Side-chain replacements in a minibinder designed against AlpA

The target was prophage CP4-57 regulatory protein (AlpA) from Burkholderiaceae, modelled with this sequence: MPFESSPVGDFRVTFGQLDPSALISPKEFACLLGITPGAFYQRNMQGEFPRPAISRNRCVRWRAADVREWLNGLNTVAQRRGRPRKSETA

The starting design was an 88-residue minibinder: SNFSEKTKRKIVAVLKEILEELIIEAKEDPKKREKLEQLIFLVDYYIEEGEFKRPSDIRFVIRQARKYATSPKAKELARRLEYIVDNQ

The two are predicted to dock like this:
């Protein structure tokens, strides 16, 4: 074991540098959320995550750009509460 | 609430049979394919990793199988799986 003293959650670091078109696996997505793959699969069945870019033949993948947008939207929606802007501005 | 290794092996054996039935039904029923494939991913993960920790994890599989799988064999397998979990 070459790295006995320093275990690292590499995908969270890697995700920040991925090309927007890179494809994200369920295990990688679960890692970003800090949950087990089993919990991820259960919550995916409940409709909690964005639609995947690929979902066929026992393969499911998300585009990194879509995952990033979804993650950013969680903060924006919670913070803004969705109220429309006033149309009257200076 | 943890499963013994003997019970885990029994559960995995039934999950393998359920997986085969789910794959057949997903091919045959386009209306349910998305949900059946999502359940296939979960079941395949549990078979491969053996990391179902609690009875509620397997009861989720039972509920989803009953909701989306309609074949008599899938229903029988769900009953068998439930019996194993309830008699743990």
């Amino acid at each position: 074991m070459p790295f006995e003293s320093s275990p690292v959650g590499d995908f969270r670091v890697t995700f920040g540098q991925l090309d927007p078109s890179a494809l994200i696996s369920p295990k990688e997505f679960a890692c970003l959320l800090g949950i087990t793959p089993g919990a991820f699969y259960q919550r995916n069945m409940q409709g909690e995550f964005p639609r995947p870019a690929i979902s066929r033949n026992r393969c499911v993948r998300w585009r990194a750009a879509d995952v990033r947008e979804w993650l950013n939207g969680l903060n924006t929606v919670a913070q803004r509460r969705g109220r429309p802007r006033k149309s009257e501005t200076a | 609430s943890n499963f013994s290794e003997k019970t885990k092996r029994k559960i995995v054996a039934v999950l393998k049979e359920i997986l085969e039935e789910l794959i057949i039904e997903a091919k045959e029923d386009p209306k349910k394919r998305e949900k059946l494939e999502q359940l296939i991913f979960l079941v395949d993960y549990y078979i491969e990793e053996g990391e179902f920790k609690r009875p509620s994890d397997i009861r989720f599989v039972i509920r989803q199988a009953r909701k989306y799988a309609t074949s008599p064999k899938a229903k029988e397998l769900a009953r068998r799986l439930e019996y194993i979990v309830d008699n743990q």

The site centred on a helical stretch of the target bearing P37, G38, Y41, Q42, M45 and Q46, together with the loop arginines R51 and R58 and the nearby C59 and V60. The starting binder met it with its second and third helices. Binder residues K35, Q38, L39, F60 and Q64 gathered around the target's M45, while F41, L42 and Y45 lay against the target's Y41. Binder Y46 and D57 hydrogen-bonded to the target's Q42, and binder E34 and D44 formed salt bridges with R51 and R58, respectively.

All structures and effects described here came from computation, and none was measured in an experiment. Each trial made one replacement in the binder and was compared with the template, meaning the best design up to that point. The starting design was the first template.

In the first trial, the Q64L variant was predicted to bind the target far less strongly than the template. Q64, on the binder's third helix, had rested against the target's M45. With leucine there, the complex could not be modelled reliably, so no new contacts could be read. Leucine would ordinarily suit a methionine neighbour, but its branched shape or the loss of the polar amide may have been a poor fit here.

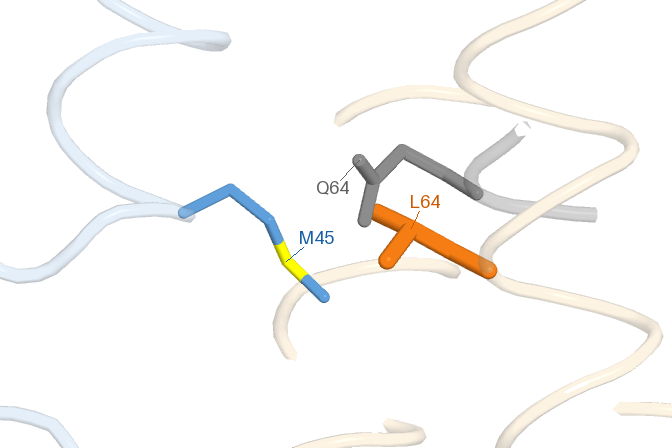
Q64L beside the target's M45, with the old side chain in gray, the new one in orange and target residues in blue. Throughout, dashed lines are the polar contacts of just the one model drawn; a bond that most other predictions lack is treated as absent in the text.

Under the Y68M variant, interaction with the target was predicted to be disfavoured. Y68, a turn further along the third helix, only grazed the target's M45, and methionine did the same. The contacts therefore did not explain the decline, and tyrosine stayed.

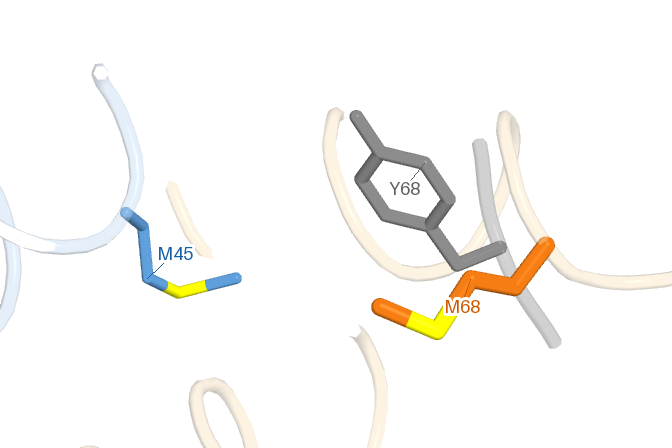
Y68M and the target's M45.

Predicted binding affinity following L42I turned out far lower. L42, in the middle of the binder's second helix, had nestled against the target's Y41 and Q42, and the isoleucine variant had no dependable placement on the target. The two side chains are equally large and similarly hydrophobic, which pointed to shape as the cause. Isoleucine branches right beside the backbone, where it could crowd a close fit.

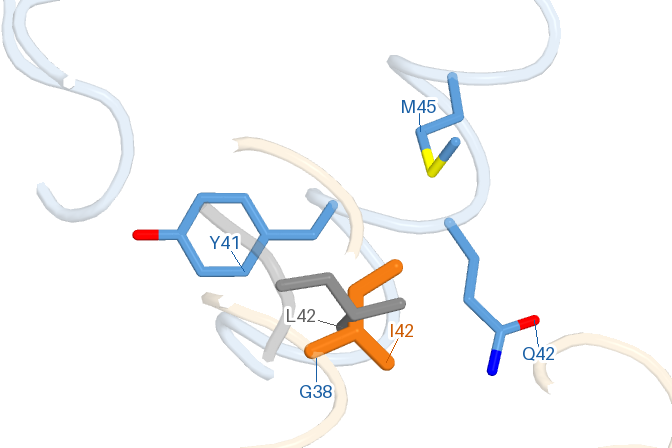
L42I among the target's G38, Y41, Q42 and M45.

The L39V variant seemed, in the model, to bind much less strongly than the template. L39 of the second helix had been part of the cluster around the target's M45, and with valine the binding arrangement became uncertain. Valine is shorter and less suited to a helix, so it may have left the methionine poorly covered.

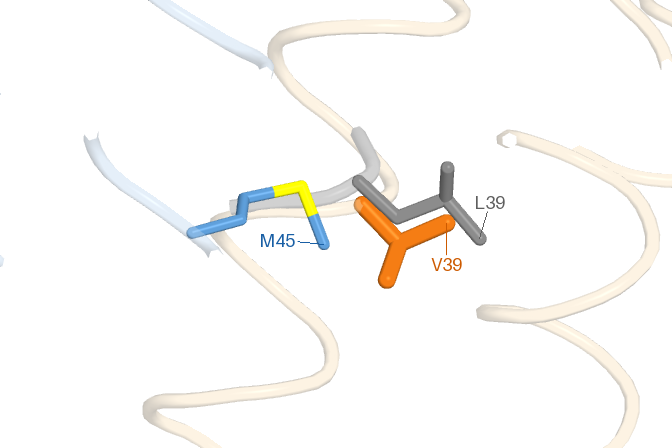
L39V next to the target's M45.

With L42Y, the modelled interaction was heavily disfavoured. Where leucine had fitted against the target's Y41 and Q42, tyrosine yielded no trustworthy complex. A large, rigid ring with a polar tip was probably too much for this space, which agreed with the idea of a site sensitive to shape.

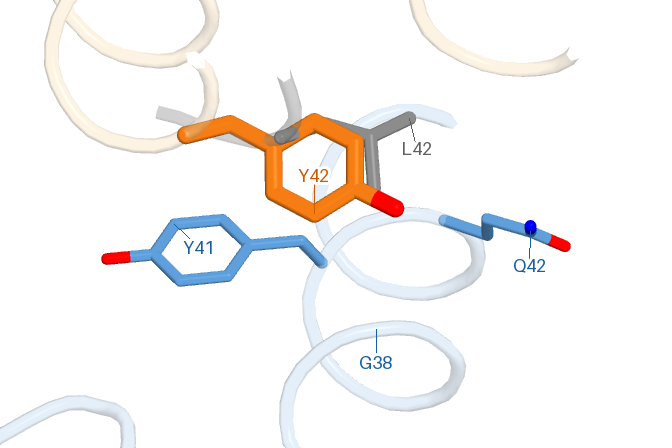
L42Y with the target's G38, Y41 and Q42.

Computed affinity after F60H came out much lower. F60, on the third helix, had spread its ring across the target's Q42, M45 and Q46, whereas the histidine variant could not be docked with any assurance. Histidine keeps a flat ring but is smaller and more polar, so the position likely needed the broad nonpolar face of phenylalanine.

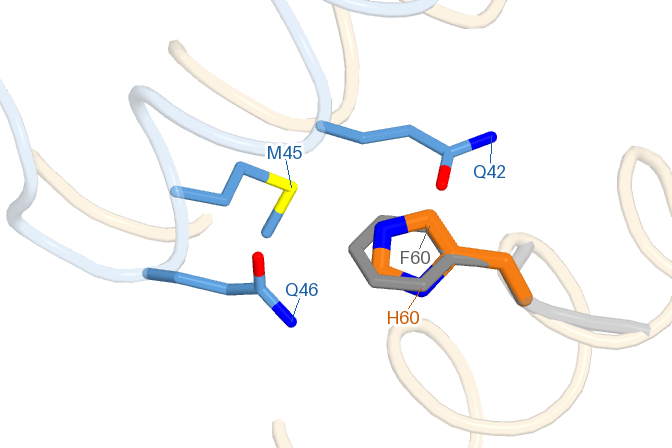
F60H laid onto the earlier design's pose, with the target's Q42, M45 and Q46.

The L42M variant was expected to bind less strongly than the template. Methionine kept leucine's contacts with the target's Y41 and Q42, and binder Y68 settled more fully against the target's M45, but that gain did not compensate. A flexible, unbranched chain could presumably adapt where isoleucine and tyrosine could not, while still filling the space less well than leucine. L42 was retained.

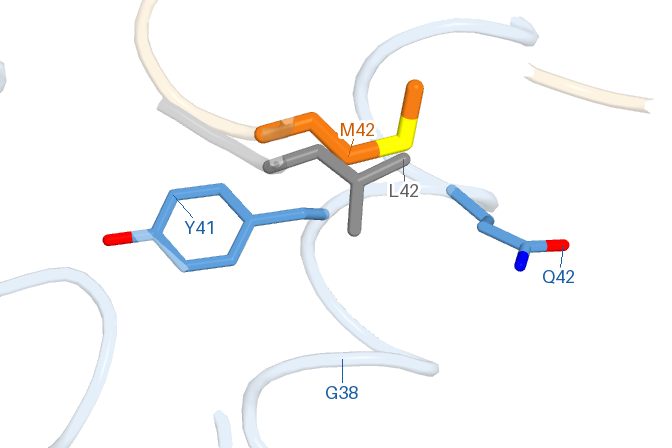
L42M alongside the target's G38, Y41 and Q42.

Under D44F, interaction with the target was computed to be disfavoured. D44 of the second helix had formed a salt bridge with the target's R58, and phenylalanine merely lay against that arginine. An aromatic ring can pair with an arginine, but here it was apparently a poor exchange for the opposite charge.

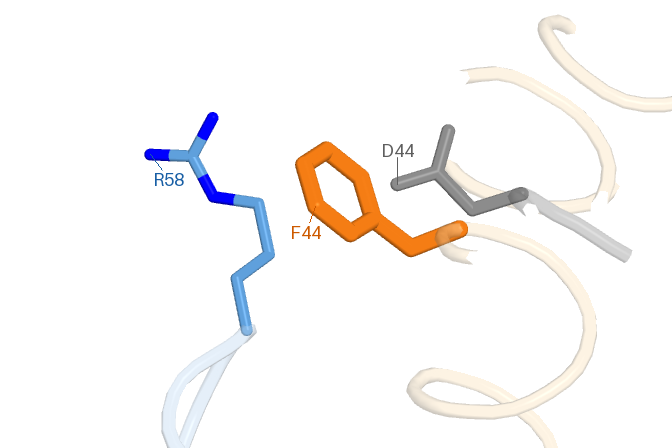
D44F and the target's R58.

Predicted affinity following Y68E turned out lower. Glutamate gave up tyrosine's light touch on the target's M45 and found no lasting partner. Since methionine had kept that touch and also fared worse, the ring itself may have mattered, perhaps by supporting neighbouring binder side chains. The starting design remained the template.

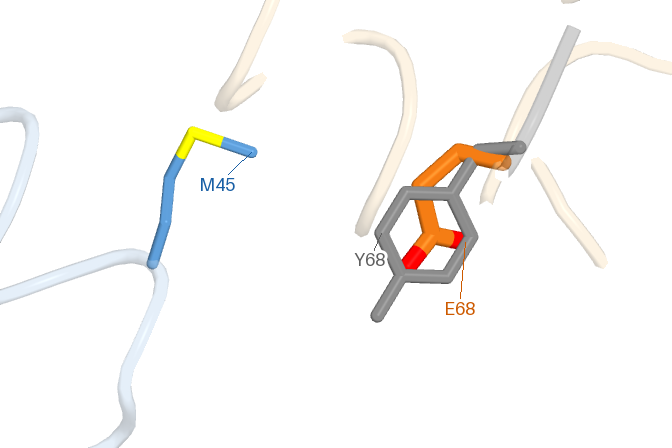
Y68E near the target's M45.

It seemed from the prediction that the F41N variant bound more strongly than the template. Binder F41, on the second helix, had pressed against the target's Y41, R58, C59 and V60, and of these asparagine kept only Y41. The contacts alone did not account for the gain. One possibility was that the bulky ring had hindered the helix from seating beside the R58 loop, where a small polar residue was easier to accommodate. The F41N variant became the template.

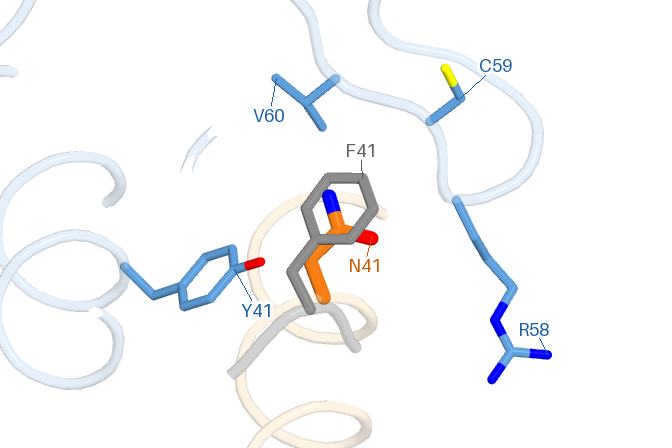
F41N with the target's Y41, R58, C59 and V60.

With I40A added, the modelled interaction was favoured. Binder I40 had leaned on the target's R58, which alanine hardly reached. Elsewhere, binder E37 came to lie against R58, and both E37 and N41 gained hydrogen bonds to its backbone. A salt bridge that the template had between binder E49 and the target's K27 was lost. Trimming the side chain probably let the loop approach the helix, and the new bonds appeared to outweigh the loss. The design carrying F41N and I40A became the template.

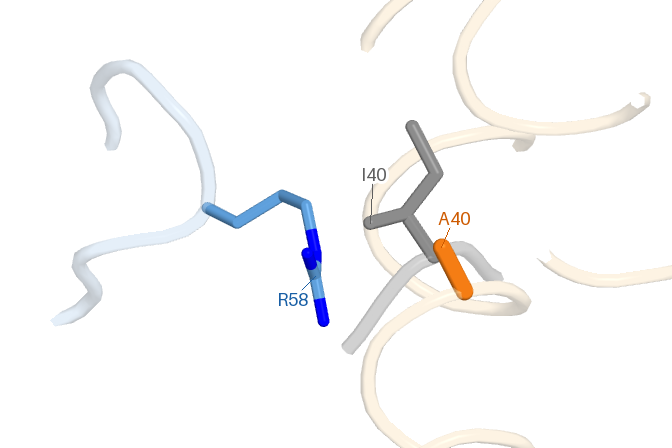
I40A beside the target's R58.

Computed affinity following K67R was essentially unchanged. K67, on the third helix, had no persistent contact with the target, and arginine only brushed A90, the last residue of the target's chain. The replacement preserved the charge and added little, so it was not kept.

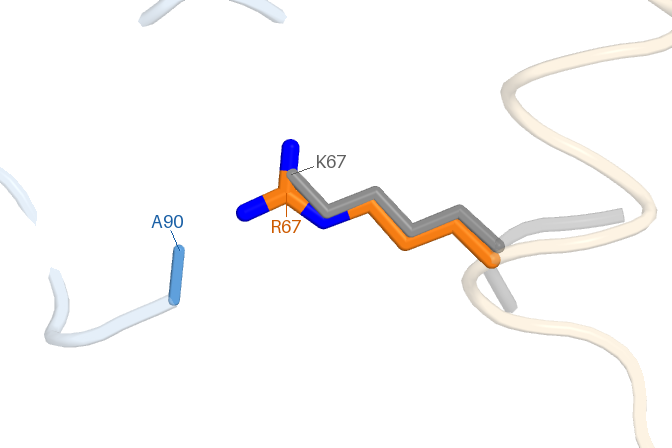
K67R and the target's A90.

The E21V variant was predicted to bind about as strongly as the template. Position 21 lay on the binder's first helix, away from the site, and neither glutamate nor valine engaged the target. That distance probably explained why removing a charge mattered so little, and E21 stayed.

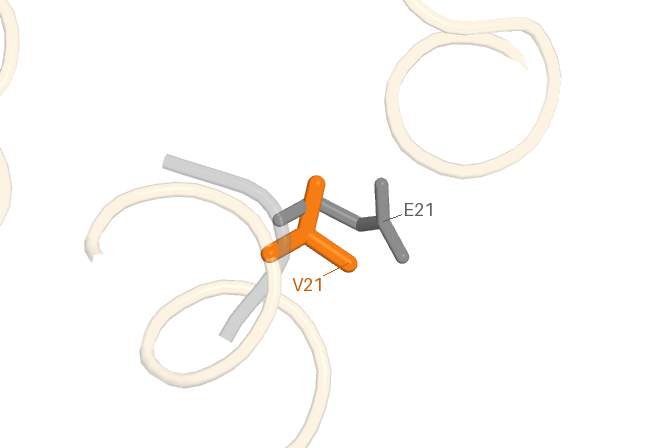
E21V, with no target residue close enough to be drawn.

Under A13E, the interaction was expected to be largely unaffected. This was another first-helix position, and neither the alanine nor the longer glutamate reached the target. The added charge had no evident partner across the interface and was not carried forward.

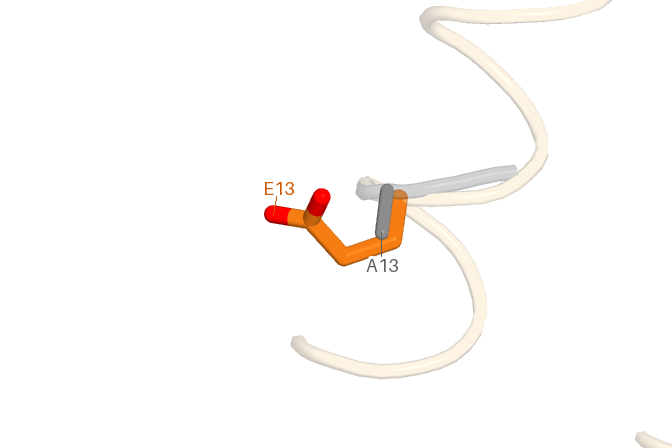
A13E, with no target residue near enough to show.

Modelled affinity after D57Y came out about the same. D57, on the third helix, had hydrogen-bonded to the target's Q42 in the starting design, but in the current template it only skirted that residue. Tyrosine did no more despite its size, and the template stood.

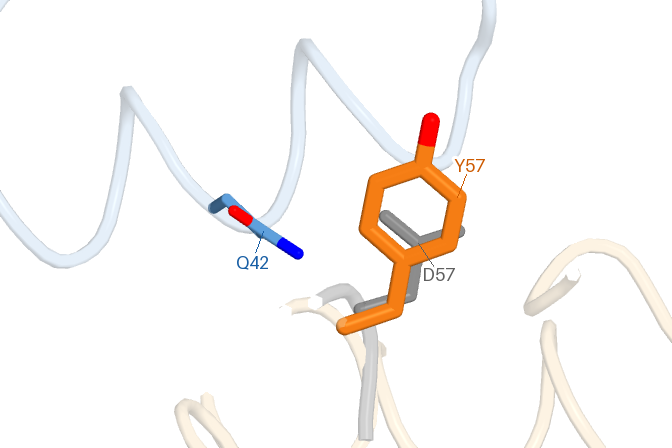
D57Y next to the target's Q42.

The D57T variant appeared, by computation, to bind about as well as the template. Threonine lost even the faint contact with the target's Q42. With acidic, aromatic and small polar side chains all performing alike, position 57 seemed to contribute little in this template, and aspartate was left in place.

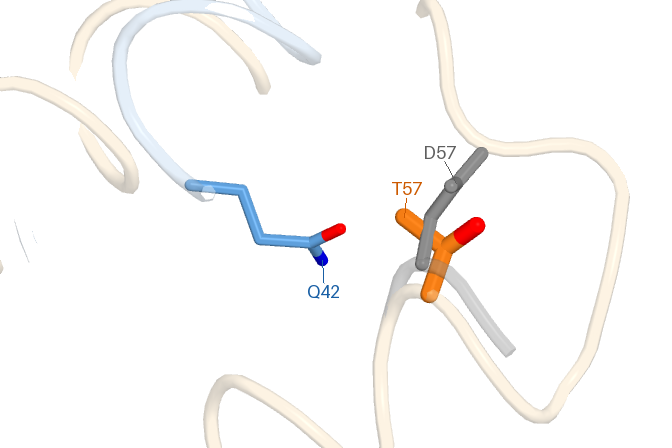
D57T near the target's Q42.

With E37D, the predicted interaction was more or less unaffected. E37, on the second helix, had lain along the target's N57 and R58 and hydrogen-bonded to the backbone of R58. The shorter aspartate stayed against R58 but lost the N57 contact and the hydrogen bond. That bond was therefore apparently dispensable, and unlikely to be the sole reason for the earlier gain from I40A. Glutamate was kept.

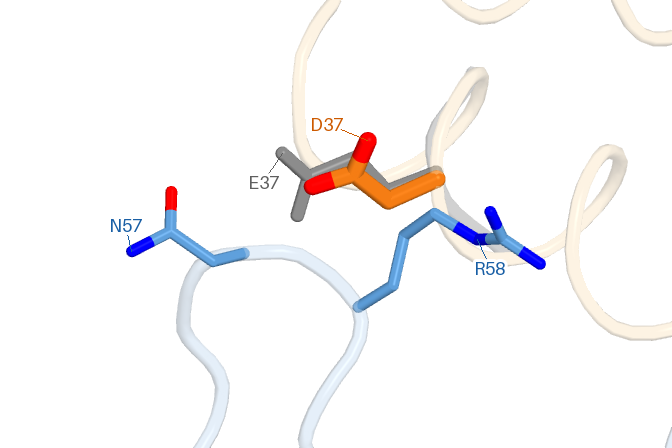
E37D with the target's N57 and R58.

Expected affinity following E49D turned out roughly unchanged. E49, at the end of the second helix, was by then only just in reach of the target's K27, and aspartate fell short of it. With the salt bridge already gone, there was presumably little to lose, and the template stayed as it was.

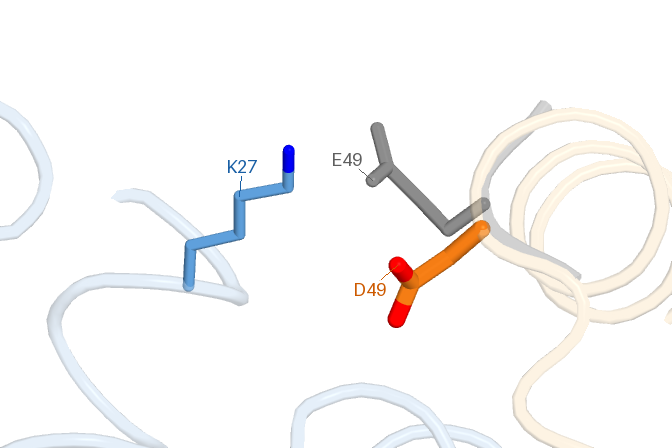
E49D and the target's K27.

The D44P variant was predicted to bind far less strongly than the template. The salt bridge from binder D44 to the target's R58 gave way to a glancing contact. Like phenylalanine, proline removed the negative charge. It also lacks a backbone amide hydrogen and probably distorted the helix that carried most of the interface, which would explain the heavier penalty. It was not adopted.

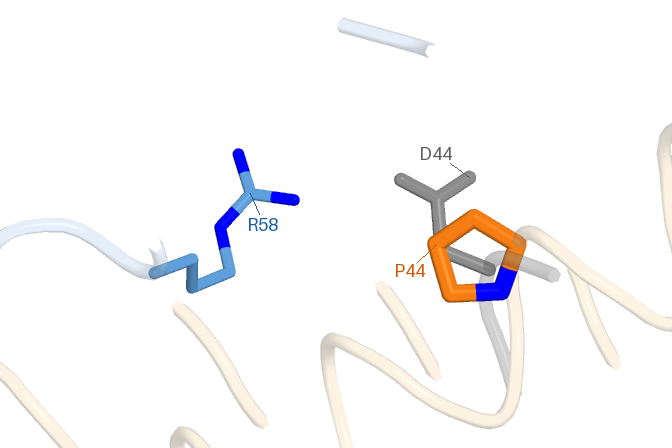
D44P beside the target's R58.

The best design overall carried F41N and I40A, and was predicted to bind far more strongly than the starting design, with a confidently modelled interface. Its sequence was: SNFSEKTKRKIVAVLKEILEELIIEAKEDPKKREKLEQLANLVDYYIEEGEFKRPSDIRFVIRQARKYATSPKAKELARRLEYIVDNQ

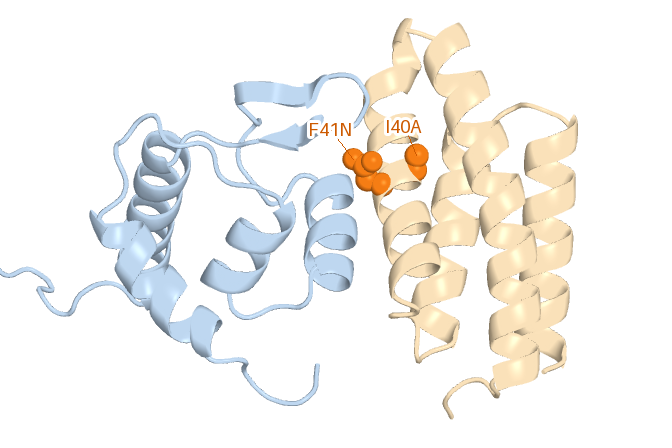
The whole final complex, with the target in pale blue, the binder in pale orange and the side chains that differ from the start as orange spheres.

Around the target's Y41, Q42 and M45, the predictions favoured closely fitted, mostly nonpolar side chains. These were leucine at binder positions 39 and 42, phenylalanine at 60 and glutamine at 64, with tyrosine at 68 on the edge. Even conservative replacements were costly there. Several untested binder residues completed the final interface. K35 hydrogen-bonded to the backbone of the target's M45, and Q38 lay against that residue. Y45 covered the target's K27, P37, G38 and Y41, while Y46 hydrogen-bonded to Q42, E51 hydrogen-bonded to T36, and E34 paired with R51.

Beside the target's R58 loop, the predictions favoured less bulk and suitable polar partners. That meant alanine at binder position 40, asparagine at 41 to hydrogen-bond with R58, and aspartate at 44 for the salt bridge. Either acidic residue served at 37, and the replacements tried at 13, 21, 49, 57 and 67 made little difference. The things to avoid, by these predictions, were large hydrophobic side chains at 40 and 41, reshaping the residues that met the target's Q42 and M45 closely, losing the charge at 44, and placing proline within the second helix.